User: The target is a NUDIX domain-containing protein from Bacillaceae.

Target sequence: MIIFGEKEANISYTWRPGVYGIVFNEKKDQIALIQTEDGKYFLPGGGLENGESHSECLLREGIEEMGMVLELGDFIGSAQRYFFSTKDRKHYLVEGHFYSGKIKGRAGDPTEPGHFLRWTATEEAVARLFQEHQSWAVERALMMGKNVTSS

Starting minibinder: DRRYVPLEVLVRDAEGNVSRRRTRVRRTRGPVRIRVFVYREVNGRIRGYAYRVEVYLSDLRRGRPLRVRLRNRGGNLATAEVSLV

Computed backbone of the complex, before any changes:
């Protein structure tokens, strides 16, 4: 499993597994990103809670962050990143499990404040994402999509 | 397609590790930004290092790579060569 970021010496890191969706629009020329109030971009998703499956996690996060019913598709990969959360004031070893995601329907308005859905051109998403392991996952998904379309 | 410019970016880190990425960017007068990952095996584990390469398309010449010095968030130094494909 690839790891990103730098481990700070003498810091205890909390392991945080999470599930993230790479969701293309119908034309497959845009990916759904979530912009937070500080202007940073992330994939829809988040940490696993209370014994959730990966499918349950993405479903919950899709409703919270974008008001959409997300279904897990193909597995893309997993990667870790050393991360300091200014919100939580905690050092995490985040572990992203990345899947293609499919919108199955609208659930309503997003319930997570300060999160904004931004359809982003596929060519720009890799550079725009804040966290390196999420950018890595999008690049993998784009390479897998090219292989599928070339067959 | 006239909307996109194909580029090749080669990044060499201070340890001599090299990563080469072909991509395309939207044609623009402003800066284009490209993320390139360089990988290194450390203690049996692969570590990824991300670099942000920023260039203007107007500075690129066919047949002559543009050289850029890079420093990532972790303070890691590298050089990039950006070429028109």
């Amino acid at each position: 499993m690839i790891i990103f970021g730098e481990k700070e010496a003498n810091i205890s890191y909390t392991w945080r597994p999470g599930v993230y969706g790479i969701v293309f629009n119908e034309k497959k020329d845009q990916i759904a990103l979530i912009q937070t109030e500080d202007g940073k971009y992330f994939l829809p998703g988040g940490g696993l809670e209370n014994g959730e499956s990966h499918s349950e996690c993405l479903l919950r996060e899709g409703i919270e962050e974008m008001g959409m019913v997300l279904e897990l598709g193909d597995f893309i990969g997993s990667a870790q990143r050393y991360f300091f959360s200014t919100k939580d004031r905690k050092h995490y070893l985040v572990e992203g499990h990345f899947y293609s995601g499919k919108i199955k329907g609208r659930a309503g308005d997003p319930t997570e404040p300060g999160h904004f859905l931004r359809w982003t051109a596929t060519e720009e998403a890799v550079a725009r994402l804040f966290q390196e392991h999420q950018s890595w996952a999008v690049e993998r998904a784009l390479m897998m999509g090219k292989n599928v379309t070339s067959s | 397609d006239r909307r996109y410019v194909p580029l090749e970016v080669l990044v060499r880190d201070a340890e001599g590790n090299v990563s080469r990425r072909r991509t395309r960017v939207r044609r623009t007068r402003g800066p284009v930004r490209i993320r390139v990952f360089v990988y290194r095996e450390v203690n049996g584990r692969i570590r990824g290092y991300a670099y942000r390469v920023e260039v203007y398309l107007s500075d690129l010449r066919r047949g002559r790579p543009l050289r850029v010095r890079l420093r990532n968030r972790g303070g890691n130094l590298a050089t990039a060569e950006v070429s028109l494909v």

All structures and outcomes here come from prediction, with no measured affinities behind them. What does R33I/I46E do to this binder?

Reply: The modelled interaction gets stronger, and this mutant becomes the template, the design that further edits are made on. On binder strand 3, R33 only grazes target A127, whereas I33 packs against it. On strand 4, E46 does what I46 does, resting on target I2 and forming a backbone hydrogen bond with target I3.

Elsewhere, binder R24 gains packing on target E123, while binder R35 loses its packing on A127 and binder R73 its salt bridge to target E132. A hydrophobic partner plausibly suits the methyl group of A127, but neither edit can be credited alone.

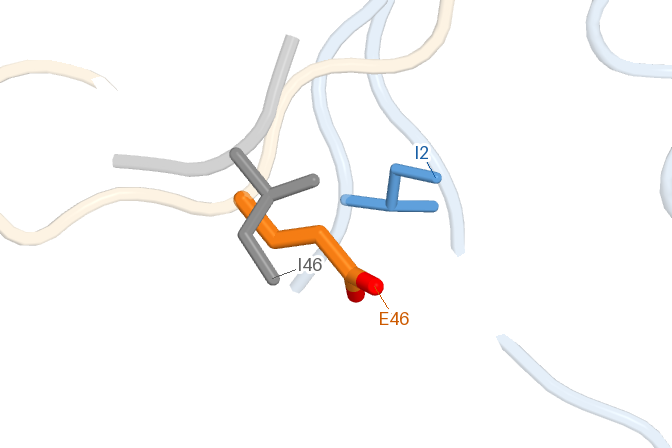
I46E beside target I2, with the old side chain gray, the new one orange and target residues blue. Each close-up shows one of several predicted models, with close polar atoms joined by dashes; the text counts only contacts that most of the models share.

User: What happens with I33P?

Reply: Computed binding goes up, and P33 is carried forward. Proline packs on A127, in a target helix, just as isoleucine does, and binder R52 gains a hydrogen bond to the A127 backbone. The compact, rigid ring may help this part of the binder settle against the helix.

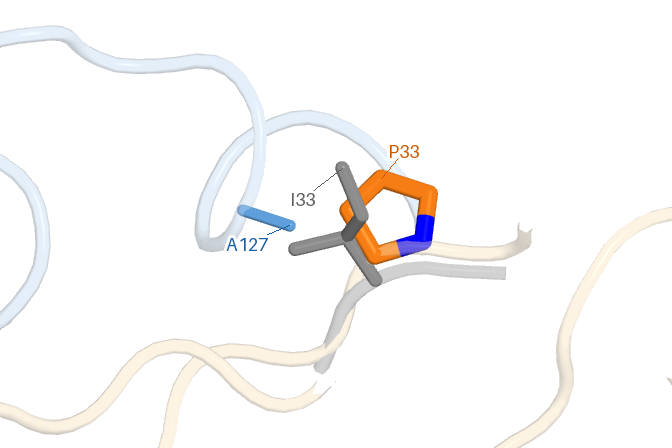
I33P next to target A127.

User: How does G48L fare?

Reply: It is predicted to bind far worse, so the template keeps G48. This glycine on strand 4 makes a backbone hydrogen bond with target I3; with leucine there, the binder cannot be placed reliably on the target. The likely reason is that such close backbone pairing leaves no room for a bulky side chain.

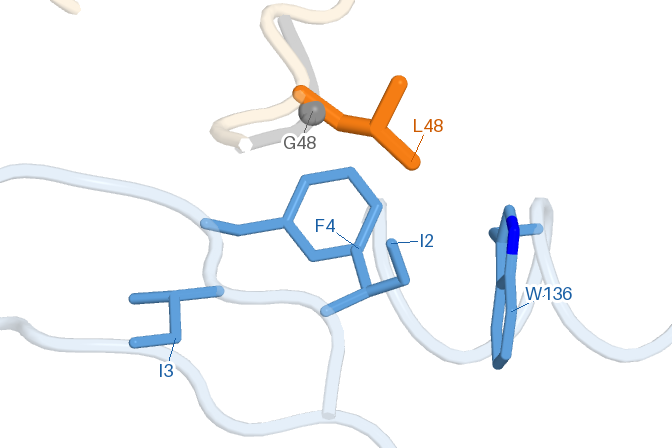
G48L with target I2, I3, F4 and W136.

User: And G74S?

Reply: Computed binding is about the same, and the edit is not kept. G74, in a binder loop, just brushes target E6, and serine only skims target G5 and E6. Its hydroxyl appears to find no useful partner.

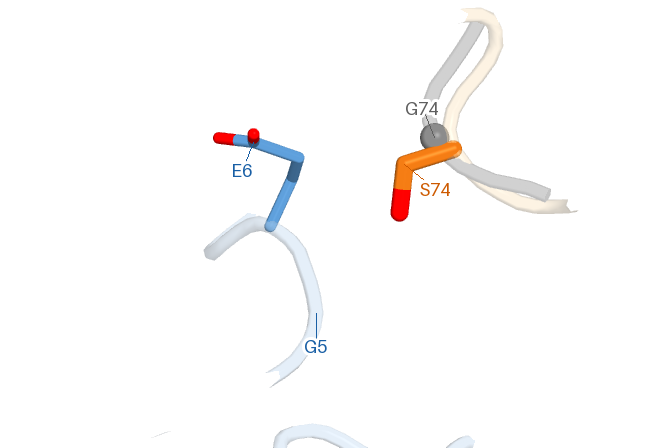
G74S near target G5 and E6.

User: What about R47N?

Reply: The modelled interaction gets weaker, so R47 stays. From strand 4, the arginine forms a salt bridge with target E6 and a hydrogen bond to the backbone of target G5. Asparagine loses both and makes only glancing contact with target I2 and I3. It lacks the charge and is probably too short to offer much in exchange.

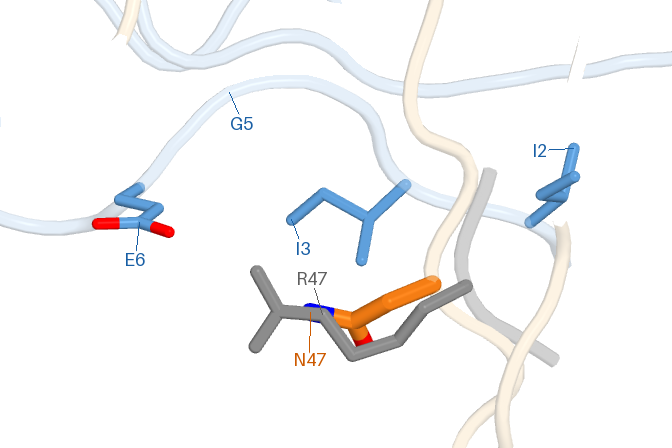
R47N among target I2, I3, G5 and E6.

User: What does R45I do?

Reply: Predicted binding hardly moves, and the template stands. R45, also on strand 4, packs against target I3 and hydrogen bonds to target Q80 and the backbone of target M1. Isoleucine keeps only the packing, which suggests that those hydrogen bonds add little overall.

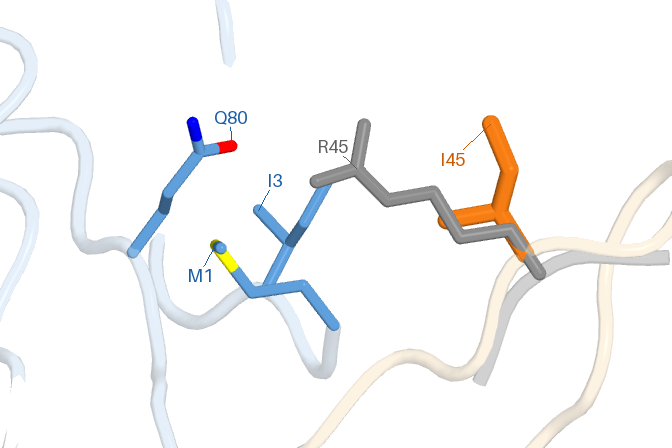
R45I with target M1, I3 and Q80.

User: How does the G48F/N76Y mutant compare?

Reply: It is far inferior by the score, and neither edit is kept. In the template, G48 pairs with the backbone of target I3, while N76 on strand 6 scarcely reaches target E6. The mutant has no dependable bound arrangement from which to read new contacts. Crowding at position 48 is the likely cause, given the similar result with G48L alone, though N76Y may contribute.

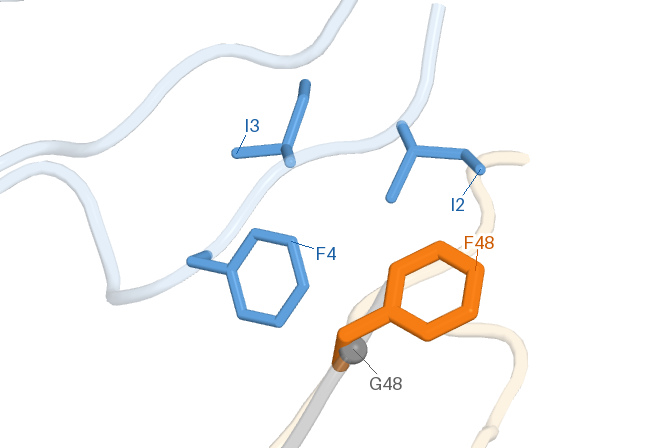
G48F with target I2, I3 and F4.

User: What about R45G/R73S?

Reply: The pair is predicted to impair binding and is dropped. G45 gives up the arginine's contacts with target M1, I3 and Q80. In the binder loop, R73 lies against target F130, albeit near the like charge of target R81, whereas S73 has no lasting contact with the target. Lost F130 packing could explain the decline, as could a flexible glycine loosening strand 4; this mutant cannot separate the two.

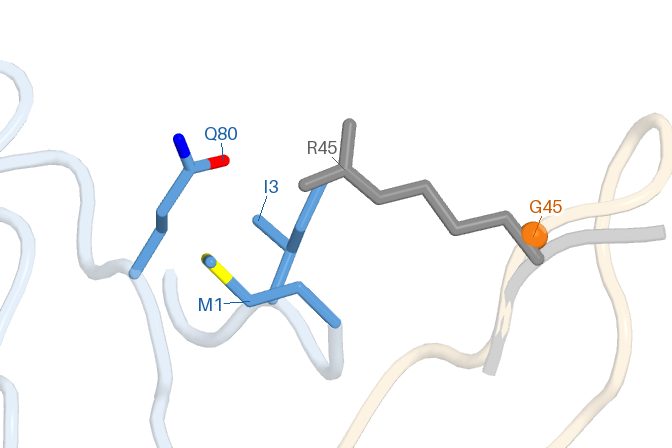
R45G alongside target M1, I3 and Q80.

User: What happens with R21Y?

Reply: The modelled interaction holds about level, so the template keeps R21. On strand 2, this arginine both packs against target E139 and forms a salt bridge with it. Tyrosine retains just the packing. Binder R24 also stops packing on target E123, and binder F37 on E139. The contacts do not explain why these losses cost so little.

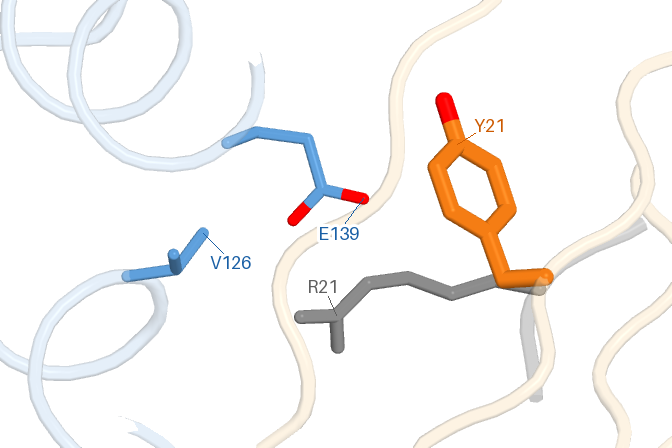
R21Y near target V126 and E139.

User: And R45E?

Reply: Computed binding is essentially unchanged, as is the template. Glutamate loses the hydrogen bonds to target M1 and Q80 and only grazes I3, while binder R35 gains a hydrogen bond to the backbone of target A127. That even a charge reversal is tolerated suggests position 45 does not need to be positive.

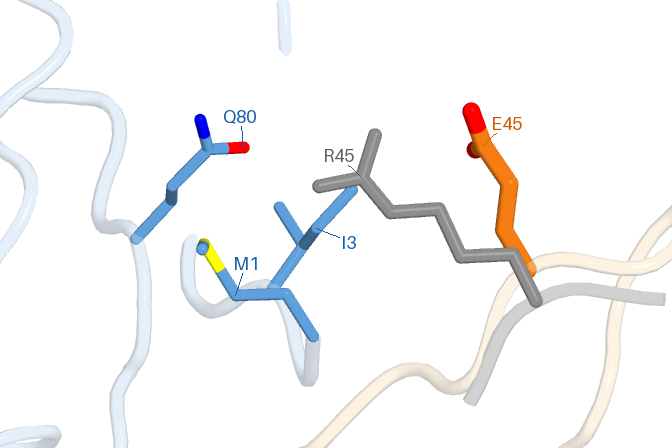
R45E with target M1, I3 and Q80.

User: How does R52L fare?

Reply: This mutant is predicted to bind better and becomes the template. On strand 4, R52 hydrogen bonds to the backbone of target A127; leucine packs against that residue instead. Binder R35 picks up a bond to the A127 backbone and gives up one to target S135. Hydrophobic contact may help, but so may removing a long, charged side chain that competes with R35 for the same backbone.

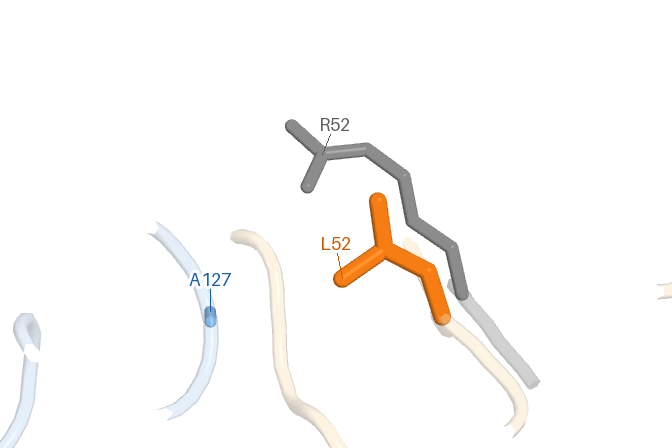
R52L beside target A127.

User: What does I34M do?

Reply: It makes no clear difference to predicted binding and is not kept. Both isoleucine and methionine have only marginal contact with target A127. Side chains alternate sides along a strand, so position 34, between binder P33 and R35, probably points away from the target.

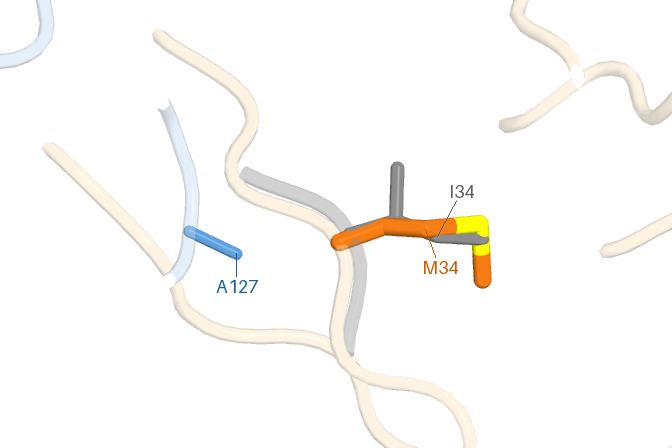
I34M with target A127.

User: What about L52S?

Reply: The mutant is about equal by the score, so L52 remains. Serine loses the packing on target A127 and makes no consistent contact of its own, while binder R35 regains its hydrogen bond to target S135. That bond may compensate, or the benefit of R52L may owe more to removing arginine than to adding leucine.

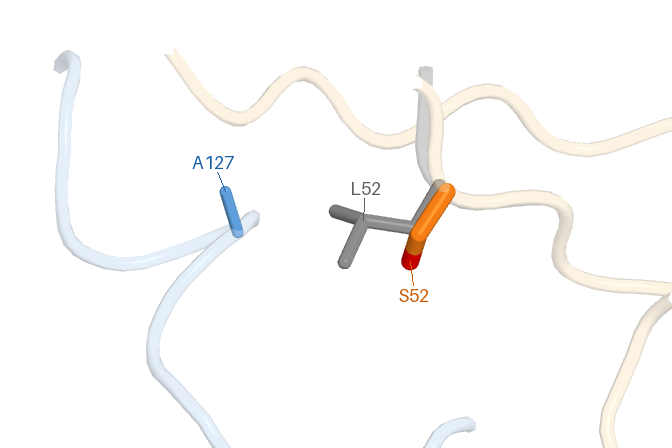
L52S next to target A127.

User: And R24K?

Reply: Computed binding stays roughly where it is, and R24 is retained. From strand 2, arginine packs against target E123 and forms a salt bridge with it, whereas lysine hardly reaches it. The pairing seems to be worth little, as is common for salt bridges exposed to water.

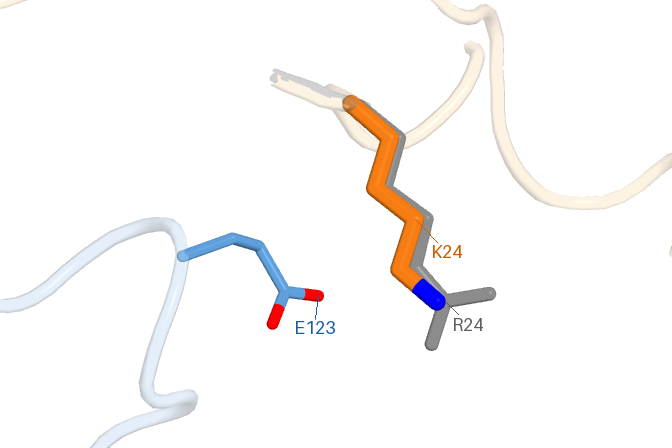
R24K beside target E123.

User: How does R45V compare?

Reply: It is predicted to bind about as well as the template, which stays in place. Valine keeps the packing on target I3 without the hydrogen bonds to M1 and Q80. This echoes R45I, and both of these branched side chains are well suited to a strand.

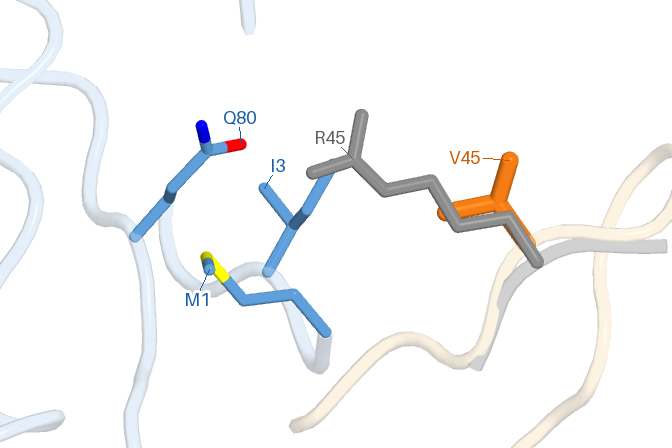
R45V with target M1, I3 and Q80.

User: What happens with R21Y/R47Y?

Reply: The modelled interaction is little changed, and neither edit is carried forward. Y21 again rests on target E139 without a salt bridge. Y47 trades the arginine's bonds to target G5 and E6 for packing on target I3. Binder R45 also loses its bond to target M1, and binder L52 its packing on A127.

Since R21Y alone is neutral in an earlier template, tyrosine seems acceptable at position 47 where asparagine is not, perhaps because its ring supplies a replacement contact.

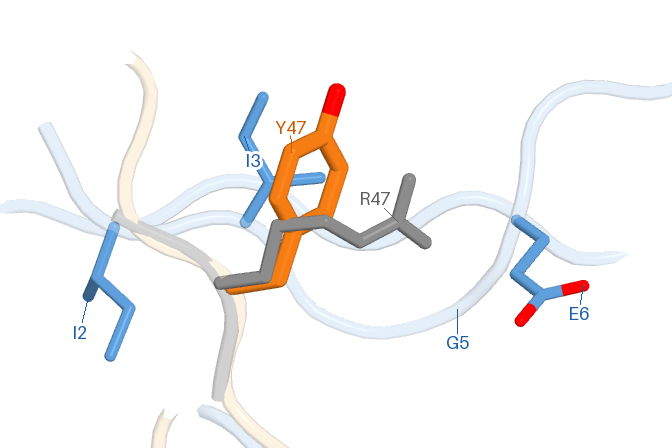
R47Y among target I2, I3, G5 and E6.

User: What does R45E/L52M do?

Reply: Predicted binding is much the same, so the template stands. E45 again loses the bonds to target M1 and Q80 and only brushes I3, while M52 packs on target A127 as leucine does. Binder R35 regains its bond to target S135, and binder R47 loses its bond to the backbone of target G5. The result fits the tolerance already seen at both edited positions.

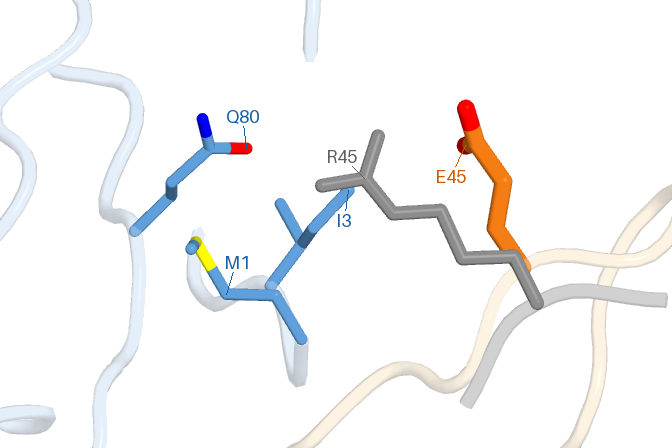
R45E near target M1, I3 and Q80.

User: Which design is best overall, and what does this target want from a binder?

Reply: The best by the score carries R33P/I46E/R52L relative to the start. It is predicted to bind far better than the starting design, with a confidently modelled interface.

Final sequence: DRRYVPLEVLVRDAEGNVSRRRTRVRRTRGPVPIRVFVYREVNGRERGYAYLVEVYLSDLRRGRPLRVRLRNRGGNLATAEVSLV

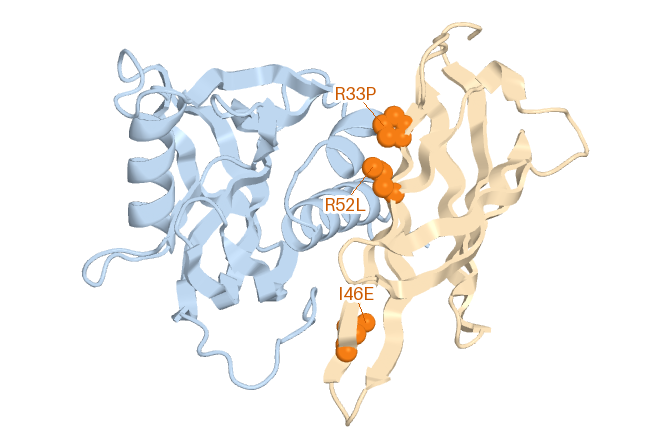
The whole final complex, with the target pale blue, the binder pale orange and side chains that differ from the start as orange spheres.

The predictions favor close backbone pairing between binder strand 4 and the target's N-terminal segment, with E46 and G48 bonding to target I3. Position 48 is best left as glycine. Position 47 favors a side chain large enough to make a definite contact, either arginine reaching target G5 and E6 or, apparently, tyrosine lying on I3.

Around target A127, the predictions favor uncharged binder residues: proline at 33 and leucine at 52, where serine or methionine does about as well. Binder R35 supplies the hydrogen bonds there, to the backbone of target V126, A127 and L129. Binder F37 packs among target F4, V126, S135, W136 and E139, binder Y39 against I2 and W136, and binder A50 against E132. These four binder positions are never edited, so their importance is inferred from contacts alone.

The salt bridges from binder R21 and R24 and the hydrogen bonds from R45 each appear dispensable. The predictions argue most strongly against bulk at 48, and also against asparagine at 47, arginine at 52, and cutting 45 and 73 down to glycine and serine together.